Mutating a nanobody against thiamine-phosphate synthase

The target was thiamine-phosphate synthase from Pseudomonadota: MTNPLLTNLAPLPTAPFPPTEKRLGLYPVVDTLDWIEKLLGAGVTTIQLRIKDCQENEVEEIVQRAIELGKQFNARLFINDYWRLAVKHGAYGVHLGQEDLLTADLKAIHQAGLRLGVSTHDDEELARAVAVRPSYIALGHIFPTQTKEMPSAPQGLVELKAARGINSRLPNGCHWRNQHR

The starting nanobody, numbered sequentially like the target: DVQLVESGGGLVQPGGSLRLSCAASGRTFSTILMGWFRQAPGKEREFVVAIYWDGSTKDAVSLEGRFTISRDNAKNTVYLQINSLRPEDTAVYYCASLETISESPSSEFIGGVYWGQGTLVTVSS

Predicted starting complex, target first:
Amino acid sequence: MTNPLLTNLAPLPTAPFPPTEKRLGLYPVVDTLDWIEKLLGAGVTTIQLRIKDCQENEVEEIVQRAIELGKQFNARLFINDYWRLAVKHGAYGVHLGQEDLLTADLKAIHQAGLRLGVSTHDDEELARAVAVRPSYIALGHIFPTQTKEMPSAPQGLVELKAARGINSRLPNGCHWRNQHR
Amino acid sequence: DVQLVESGGGLVQPGGSLRLSCAASGRTFSTILMGWFRQAPGKEREFVVAIYWDGSTKDAVSLEGRFTISRDNAKNTVYLQINSLRPEDTAVYYCASLETISESPSSEFIGGVYWGQGTLVTVSS
Repeated sequence: MTNPLLTNLAPLPTAPFPPTEKRLGLYPVVDTLDWIEKLLGAGVTTIQLRIKDCQENEVEEIVQRAIELGKQFNARLFINDYWRLAVKHGAYGVHLGQEDLLTADLKAIHQAGLRLGVSTHDDEELARAVAVRPSYIALGHIFPTQTKEMPSAPQGLVELKAARGINSRLPNGCHWRNQHR
Repeated sequence: DVQLVESGGGLVQPGGSLRLSCAASGRTFSTILMGWFRQAPGKEREFVVAIYWDGSTKDAVSLEGRFTISRDNAKNTVYLQINSLRPEDTAVYYCASLETISESPSSEFIGGVYWGQGTLVTVSS
């Protein structure tokens, strides 16, 4: 093996990841159960739980509770990064960045029936993500000036940023266990 | 939703050329990009070339410019021109489309990936 970064990803499934059945619509990213409950109560049923800088054992309870809430509301709730927990507790789907994409057991995720979303930030990451055949791809600001010329879709999405910002008050690092005391 | 149909595959001799077509239908939202991937026997699917909504293109450096994408917006069709064919170009060629599927806030766009069934290109040596 000449360079681990140049080897292929973990073995890929032989079929595409399951579709999301319909458009995602509004797709807020939050880091608390309180916001998941508020969004579900307001009729928003496509949500990502994203908890940064925590170990799996520190977030398993909150991830499990989020998945249970998603099932109760028949929502499309995606777990960011923690694919082992998403598989274990039967999430609707998982969202991975490039780092986790390189190390995740993509066959196990697929065999569990989970949807897969993948973040990309340049053309090389985009090509890699497409080859995985995920349920969706998230495009960062790879082409921000060029996206303003697309006919309609990007312009209608500008007002959703507030849902992400509501959780930015948390301190650095993992604080889920302290919040639940 | 979006359906993609490839055509133009077949048996060709080394050094020859082929033009593949991919017709898209069923679109309800804007296309972010369309592109071509290929999968040789026993290998993983690999990127070949793509064209973005703004007309810019990106190709795989390893293919040395032998693969060119073009688009006819009136027909909702992209084309793959393959020149100087080699036996190692033998593969199933897949068309892919990345379509907007979410109202994402300003920091990123969410696209759904749609695939055609593929068209086989065989280059016999």

Every structure and binding outcome described here was computed, and none was measured.

The first trial put leucine in place of Ser104 in the binder's CDR3 loop, and predicted affinity was lower. The serine had only grazed target Leu157, and the variant could not be placed reliably, so the contacts offered no explanation. The starting design remained the parent, the best so far and the basis for the next trial.

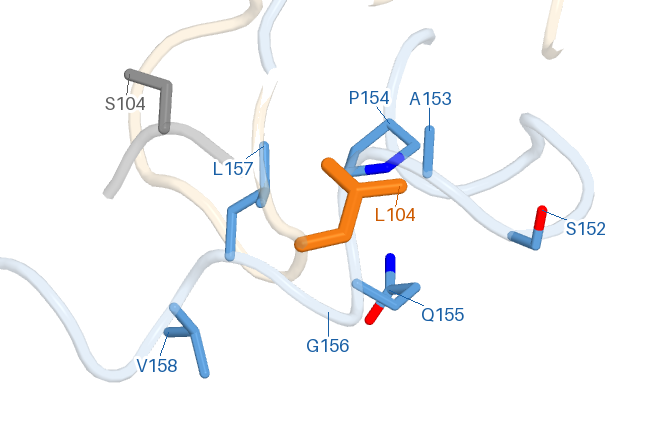
Leucine (orange) in place of Ser104 (gray), overlaid on the parent's pose, with target residues Ser152 to Val158 in blue. These views use one predicted model apiece and draw its polar contacts as dashes; some don't hold up in repeat predictions, and the text doesn't count them.

With aspartate in place of Ile101 in CDR3, predicted binding was weaker. The isoleucine had rested against target Leu24, and their backbones had shared a hydrogen bond. The variant's position was uncertain, but a charged carboxylate is plausibly a poor partner for leucine. The mutation was dropped.

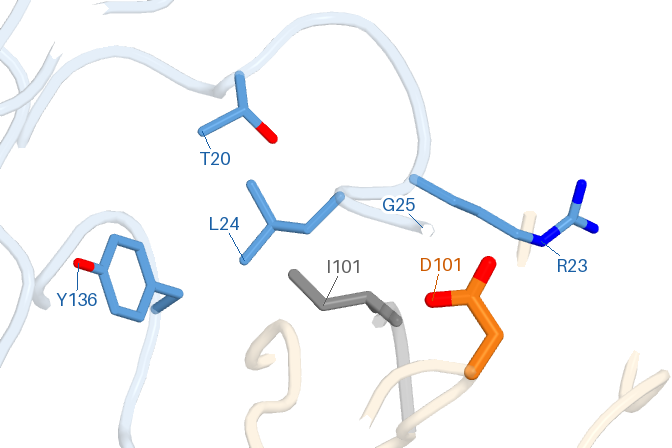
Aspartate in place of Ile101, with target Arg23, Leu24 and Gly25.

The third trial combined asparagine in place of Tyr52, arginine in place of Lys58 and alanine in place of Ser107, giving a far poorer predicted binder that was discarded. In CDR2, Tyr52 had hydrogen-bonded to target Asp123 and leaned on Leu126, while Lys58 lay against the same aspartate. Ser107 in CDR3 had made only glancing contacts. Losing the tyrosine was a plausible cause, but no dependable pose emerged and no mutation was isolated.

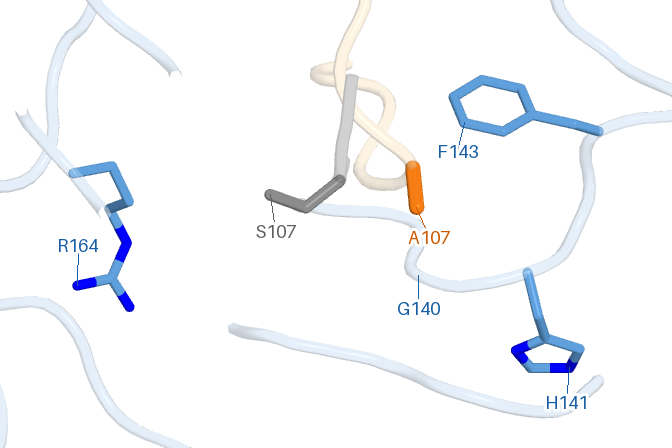
Alanine in place of Ser107, with target Gly140, His141, Phe143 and Arg164.

Tyrosine in place of Ser104, serine in place of Pro105 and aspartate in place of Ser106 left predicted affinity about the same. Of these CDR3 residues, only the proline had made substantial contact, with target Leu160, and none of the replacements engaged the target steadily. Contacts elsewhere were both gained and lost. This stretch seemed to contribute little as it stood, and the parent was kept.

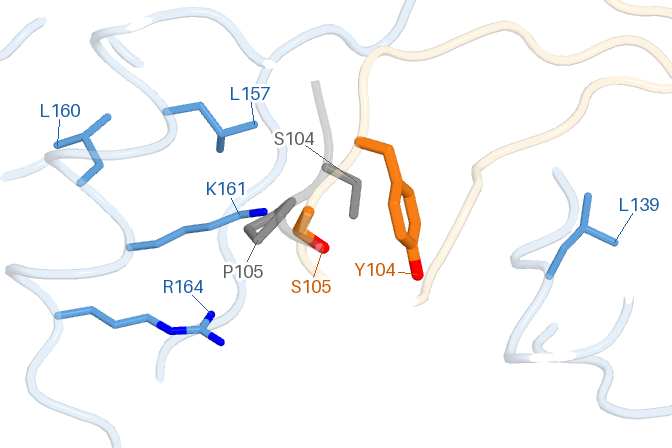
Tyrosine in place of Ser104 and serine in place of Pro105, with target Leu157, Leu160 and Lys161.

Arginine in place of Glu103, paired with serine in place of Pro105, was predicted to diminish binding and was not kept. Glu103 had shared a backbone hydrogen bond with target Gly25 and lain against target Leu157. The variant had no trustworthy pose. Since the serine had been tolerated in the previous trial, suspicion fell on the charge reversal, though it was not tested alone.

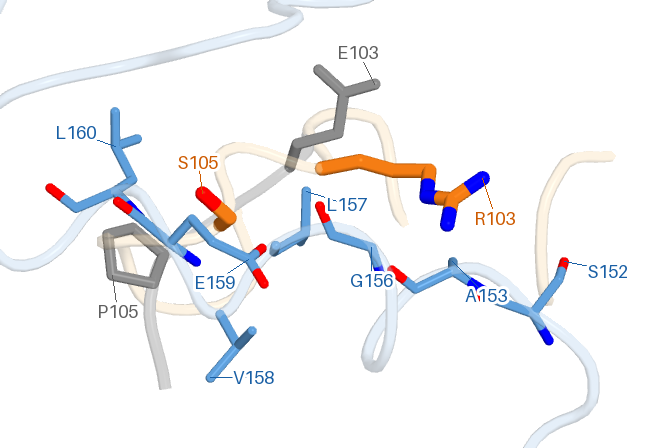
Arginine in place of Glu103 and serine in place of Pro105, overlaid on the parent's pose, with target Gly156 to Leu160.

Next came isoleucine in place of Phe29, lysine in place of Ser30 and glycine in place of Tyr52, and predicted binding was much weaker. In CDR1, Phe29 had pressed against target Arg23, while Ser30 had skimmed target Met150 to Ala153. The variant could not be positioned with confidence and was set aside. Removing aromatic rings from two loops probably hurt, but the blame could not be divided.

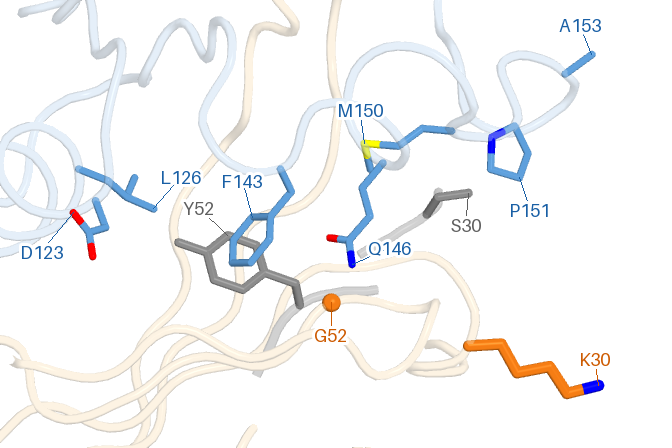
Glycine in place of Tyr52 and lysine in place of Ser30, with target Asp123, Leu126, Met150 and Pro151.

With alanine in place of Gly111 in CDR3, the modelled interface improved. The backbone hydrogen bond to Ile137, in a target strand, survived. Binder Glu108 gained contact with target Gly140, while binder Leu33 and Tyr52 lost target Leu126, and binder Leu98 lost target Ile137. These changes did not clearly explain the gain. Alanine restricts the backbone more than glycine does, so it may have steadied the strand pairing. This variant became the parent.

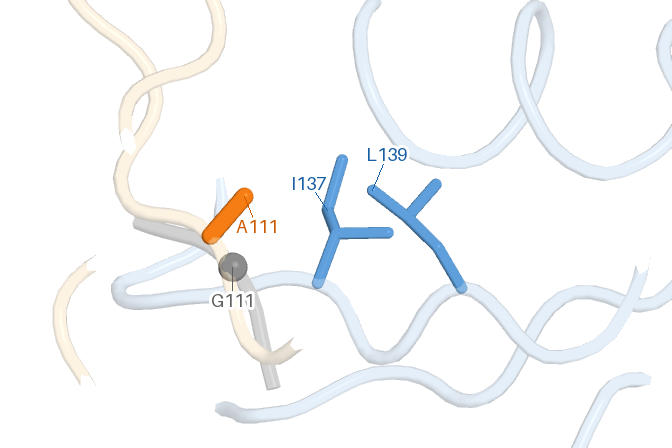
Alanine in place of Gly111, with target Ile137 and Leu139.

Tyrosine in place of Ser102 in CDR3 made predicted affinity far lower, and the parent stood. The serine had hydrogen-bonded to the backbone of target Gly25. No reliable pose showed where the tyrosine went, but its ring was probably too bulky to sit so near the target's main chain.

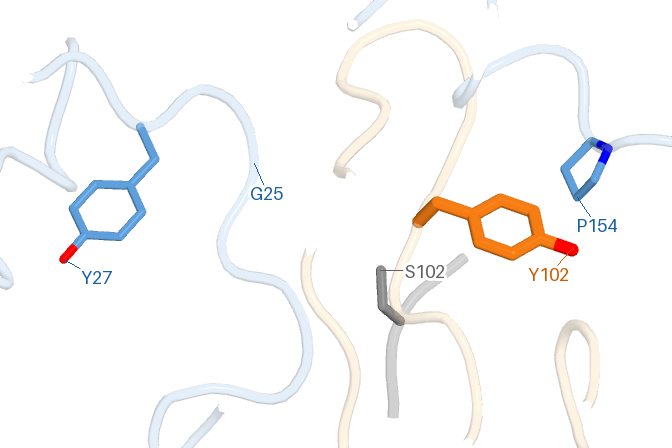
Tyrosine in place of Ser102, with target Gly25, Tyr27 and Pro154.

The ninth trial put leucine in place of both Pro105 and Phe109 in CDR3, producing a better predicted binder. In the parent, Pro105 had no stable contact, whereas Leu105 reached target Arg164. Phe109 had lain against target Phe143; Leu109 instead met target Leu139, Ile142 and Thr147, keeping the backbone hydrogen bond to Leu139. Aliphatic side chains may have fitted this largely nonpolar surface better, although the pose shifted and neither mutation could be credited alone. Both were carried forward.

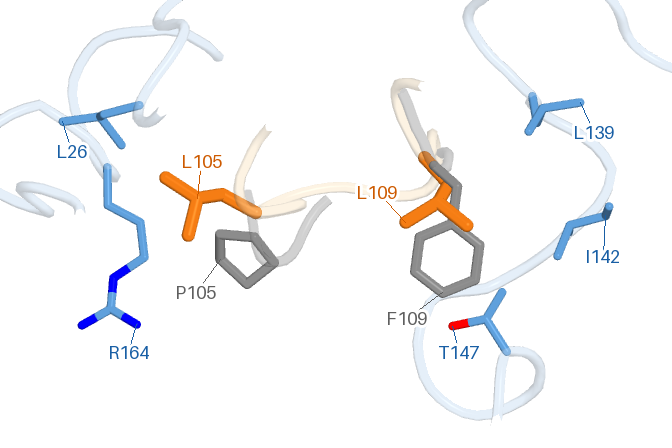
Leucine in place of Phe109 and Pro105, with the earlier binder overlaid on the new pose beside target Leu139, Ile142, Thr147 and Arg164.

Isoleucine in place of Thr28 in CDR1 made no appreciable difference to predicted binding. The threonine had just brushed target Gln155, and the isoleucine found no lasting partner, although the binder shifted. The extra hydrophobic surface apparently had nothing to cover, and it was not adopted.

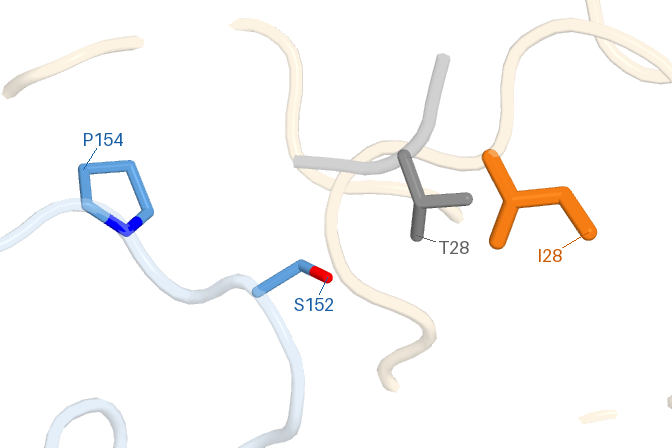
Isoleucine in place of Thr28, with target Ser152 and Pro154.

With tyrosine in place of Phe29, isoleucine in place of Leu98 and threonine in place of Val113, the modelled interface deteriorated sharply. Phe29 had contacted target Arg23 and Pro154, but tyrosine scarcely reached the arginine. In CDR3, Ile98 kept target Leu126 but lost Val130, and Thr113 only grazed target Ile137, where valine had sat snugly. The pose moved, and a new hydrogen bond from binder Glu108 to target Ser119 did not compensate. Modest changes in shape and polarity seemed together to have loosened the packing, and all were dropped.

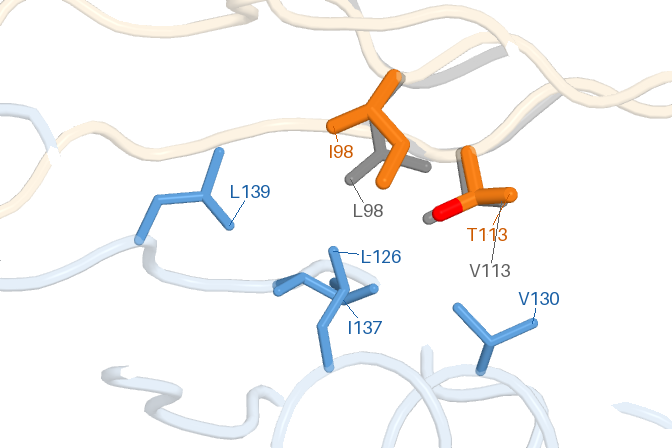
Isoleucine in place of Leu98 and threonine in place of Val113, with target Leu126, Val130 and Ile137.

Glycine in place of Ser102, threonine in place of Ser104 and tyrosine in place of Ser107 were together predicted to boost binding. In the parent, Ser102 had rested on target Leu24, while the other two serines made little or no contact. The new residues only lightly touched target Gly25, Tyr27 and Pro144, respectively. As the pose shifted, binder Glu103 gained a backbone hydrogen bond with target Tyr27, and binder Lys58 lost a salt bridge with target Asp123. The benefit may have come from longer backbone pairing along CDR3. All three mutations entered the parent.

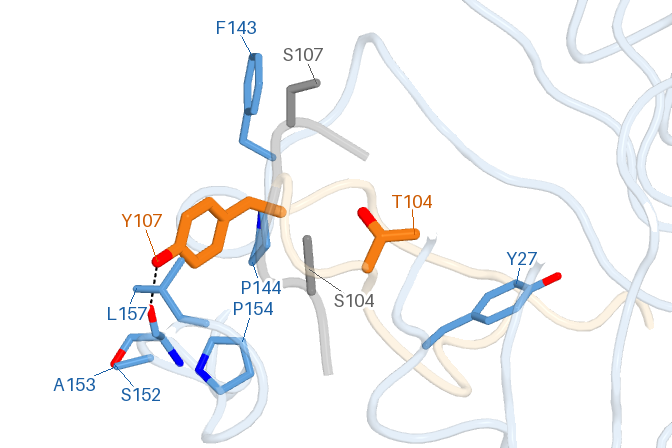
Tyrosine in place of Ser107 and threonine in place of Ser104, with target Tyr27, Phe143 and Pro144.

Aspartate in place of Trp53 in CDR2 gave a much poorer predicted binder, which was discarded. The tryptophan had lain across target Gln146 and Thr147. Aspartate held no consistent contact, and the nanobody adopted a different pose, suggesting that the broad ring had helped anchor it.

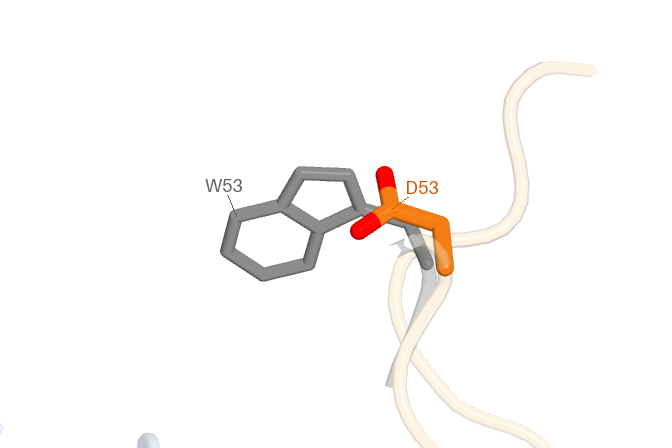
Aspartate in place of Trp53, with the earlier binder overlaid on the new pose and no target residue near enough to draw.

When aspartate in place of Trp53 was joined by valine in place of Ile101 and arginine in place of Ser106, predicted binding was far weaker than the parent's. The tryptophan's contacts vanished again, the pose shifted, and binder Tyr52 lost target Ile142. Val101 preserved the isoleucine's contact with target Arg23 and its backbone bonds to Leu24 and Gly25, while binder position 106 stayed unengaged. The aspartate alone could have accounted for the loss, and none of the mutations was kept.

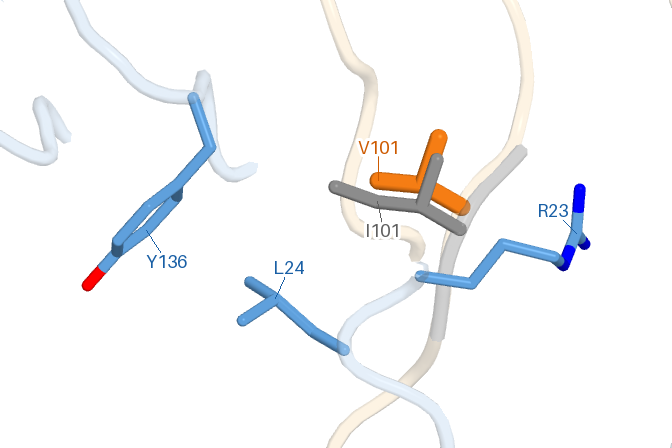
Valine in place of Ile101, with target Arg23, Leu24 and Tyr136.

Asparagine in place of Ser30 in CDR1 left predicted affinity essentially unchanged. The serine had faintly touched target Lys148, and the asparagine had no regular partner, as expected of a peripheral site. Binder Tyr52 lost target Ile142 here too, at no evident cost. The parent was retained.

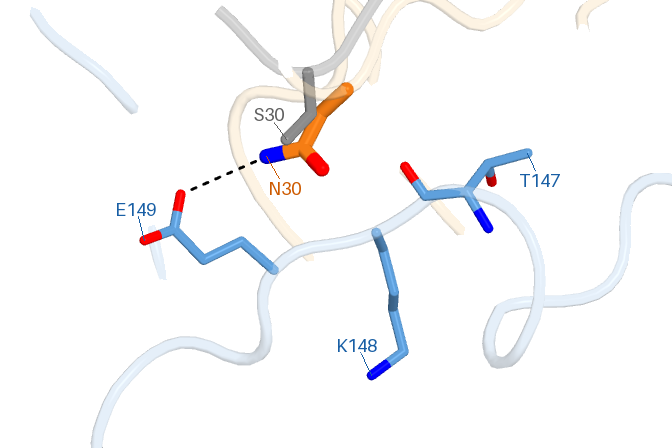
Asparagine in place of Ser30, with target Thr147, Lys148 and Glu149.

The best design overall came from the twelfth trial and was a far better predicted binder than the start, with a confidently modelled interface. It carried Gly102, Thr104, Leu105, Tyr107, Leu109 and Ala111, all in CDR3.

Its sequence was: DVQLVESGGGLVQPGGSLRLSCAASGRTFSTILMGWFRQAPGKEREFVVAIYWDGSTKDAVSLEGRFTISRDNAKNTVYLQINSLRPEDTAVYYCASLETIGETLSYELIAGVYWGQGTLVTVSS

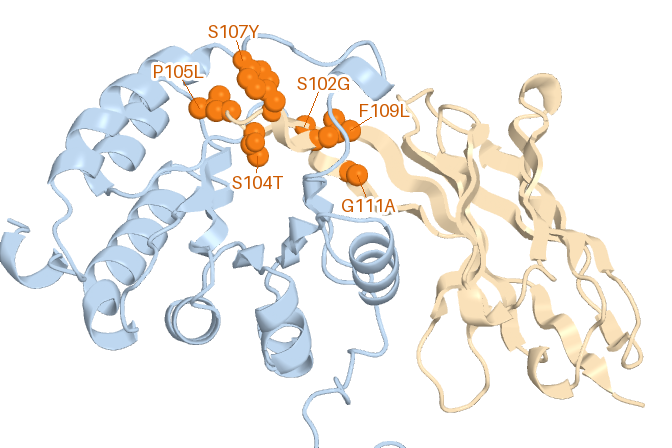
The final complex, with the target pale blue, the binder pale orange and side chains that differ from the start as orange spheres.

The predictions favored a CDR3 that paired its backbone with two target segments: binder Ile101 and Glu103 with target Leu24, Gly25 and Tyr27, and binder Leu109 and Ala111 with target Leu139 and Ile137. Nonpolar side chains surrounded these bonds. In the final model, binder Leu105 lay against target Leu26, Pro28, Leu157 and Leu160, and binder Ile110 against target Leu24, Tyr27, Tyr136 and Ala138. Binder Leu98 covered target Leu126 and Val130, and binder Val113 met target Ile137. The framework's Phe37, Phe47 and Trp115, never varied, rested on the target helix around Val130.

The models also favored a small residue at binder position 102, alanine over glycine at 111, and keeping Trp53. Retaining the aromatic Phe29 and Tyr52, along with Glu103, appeared preferable too, though that evidence came only from combined mutations. The predictions argued against aspartate at binder positions 53 and 101, a bulky ring at 102, leucine at 104 and, less certainly, altered shape or added polarity at 98 and 113. Single mutations at the peripheral positions 28 and 30 offered no predicted gain.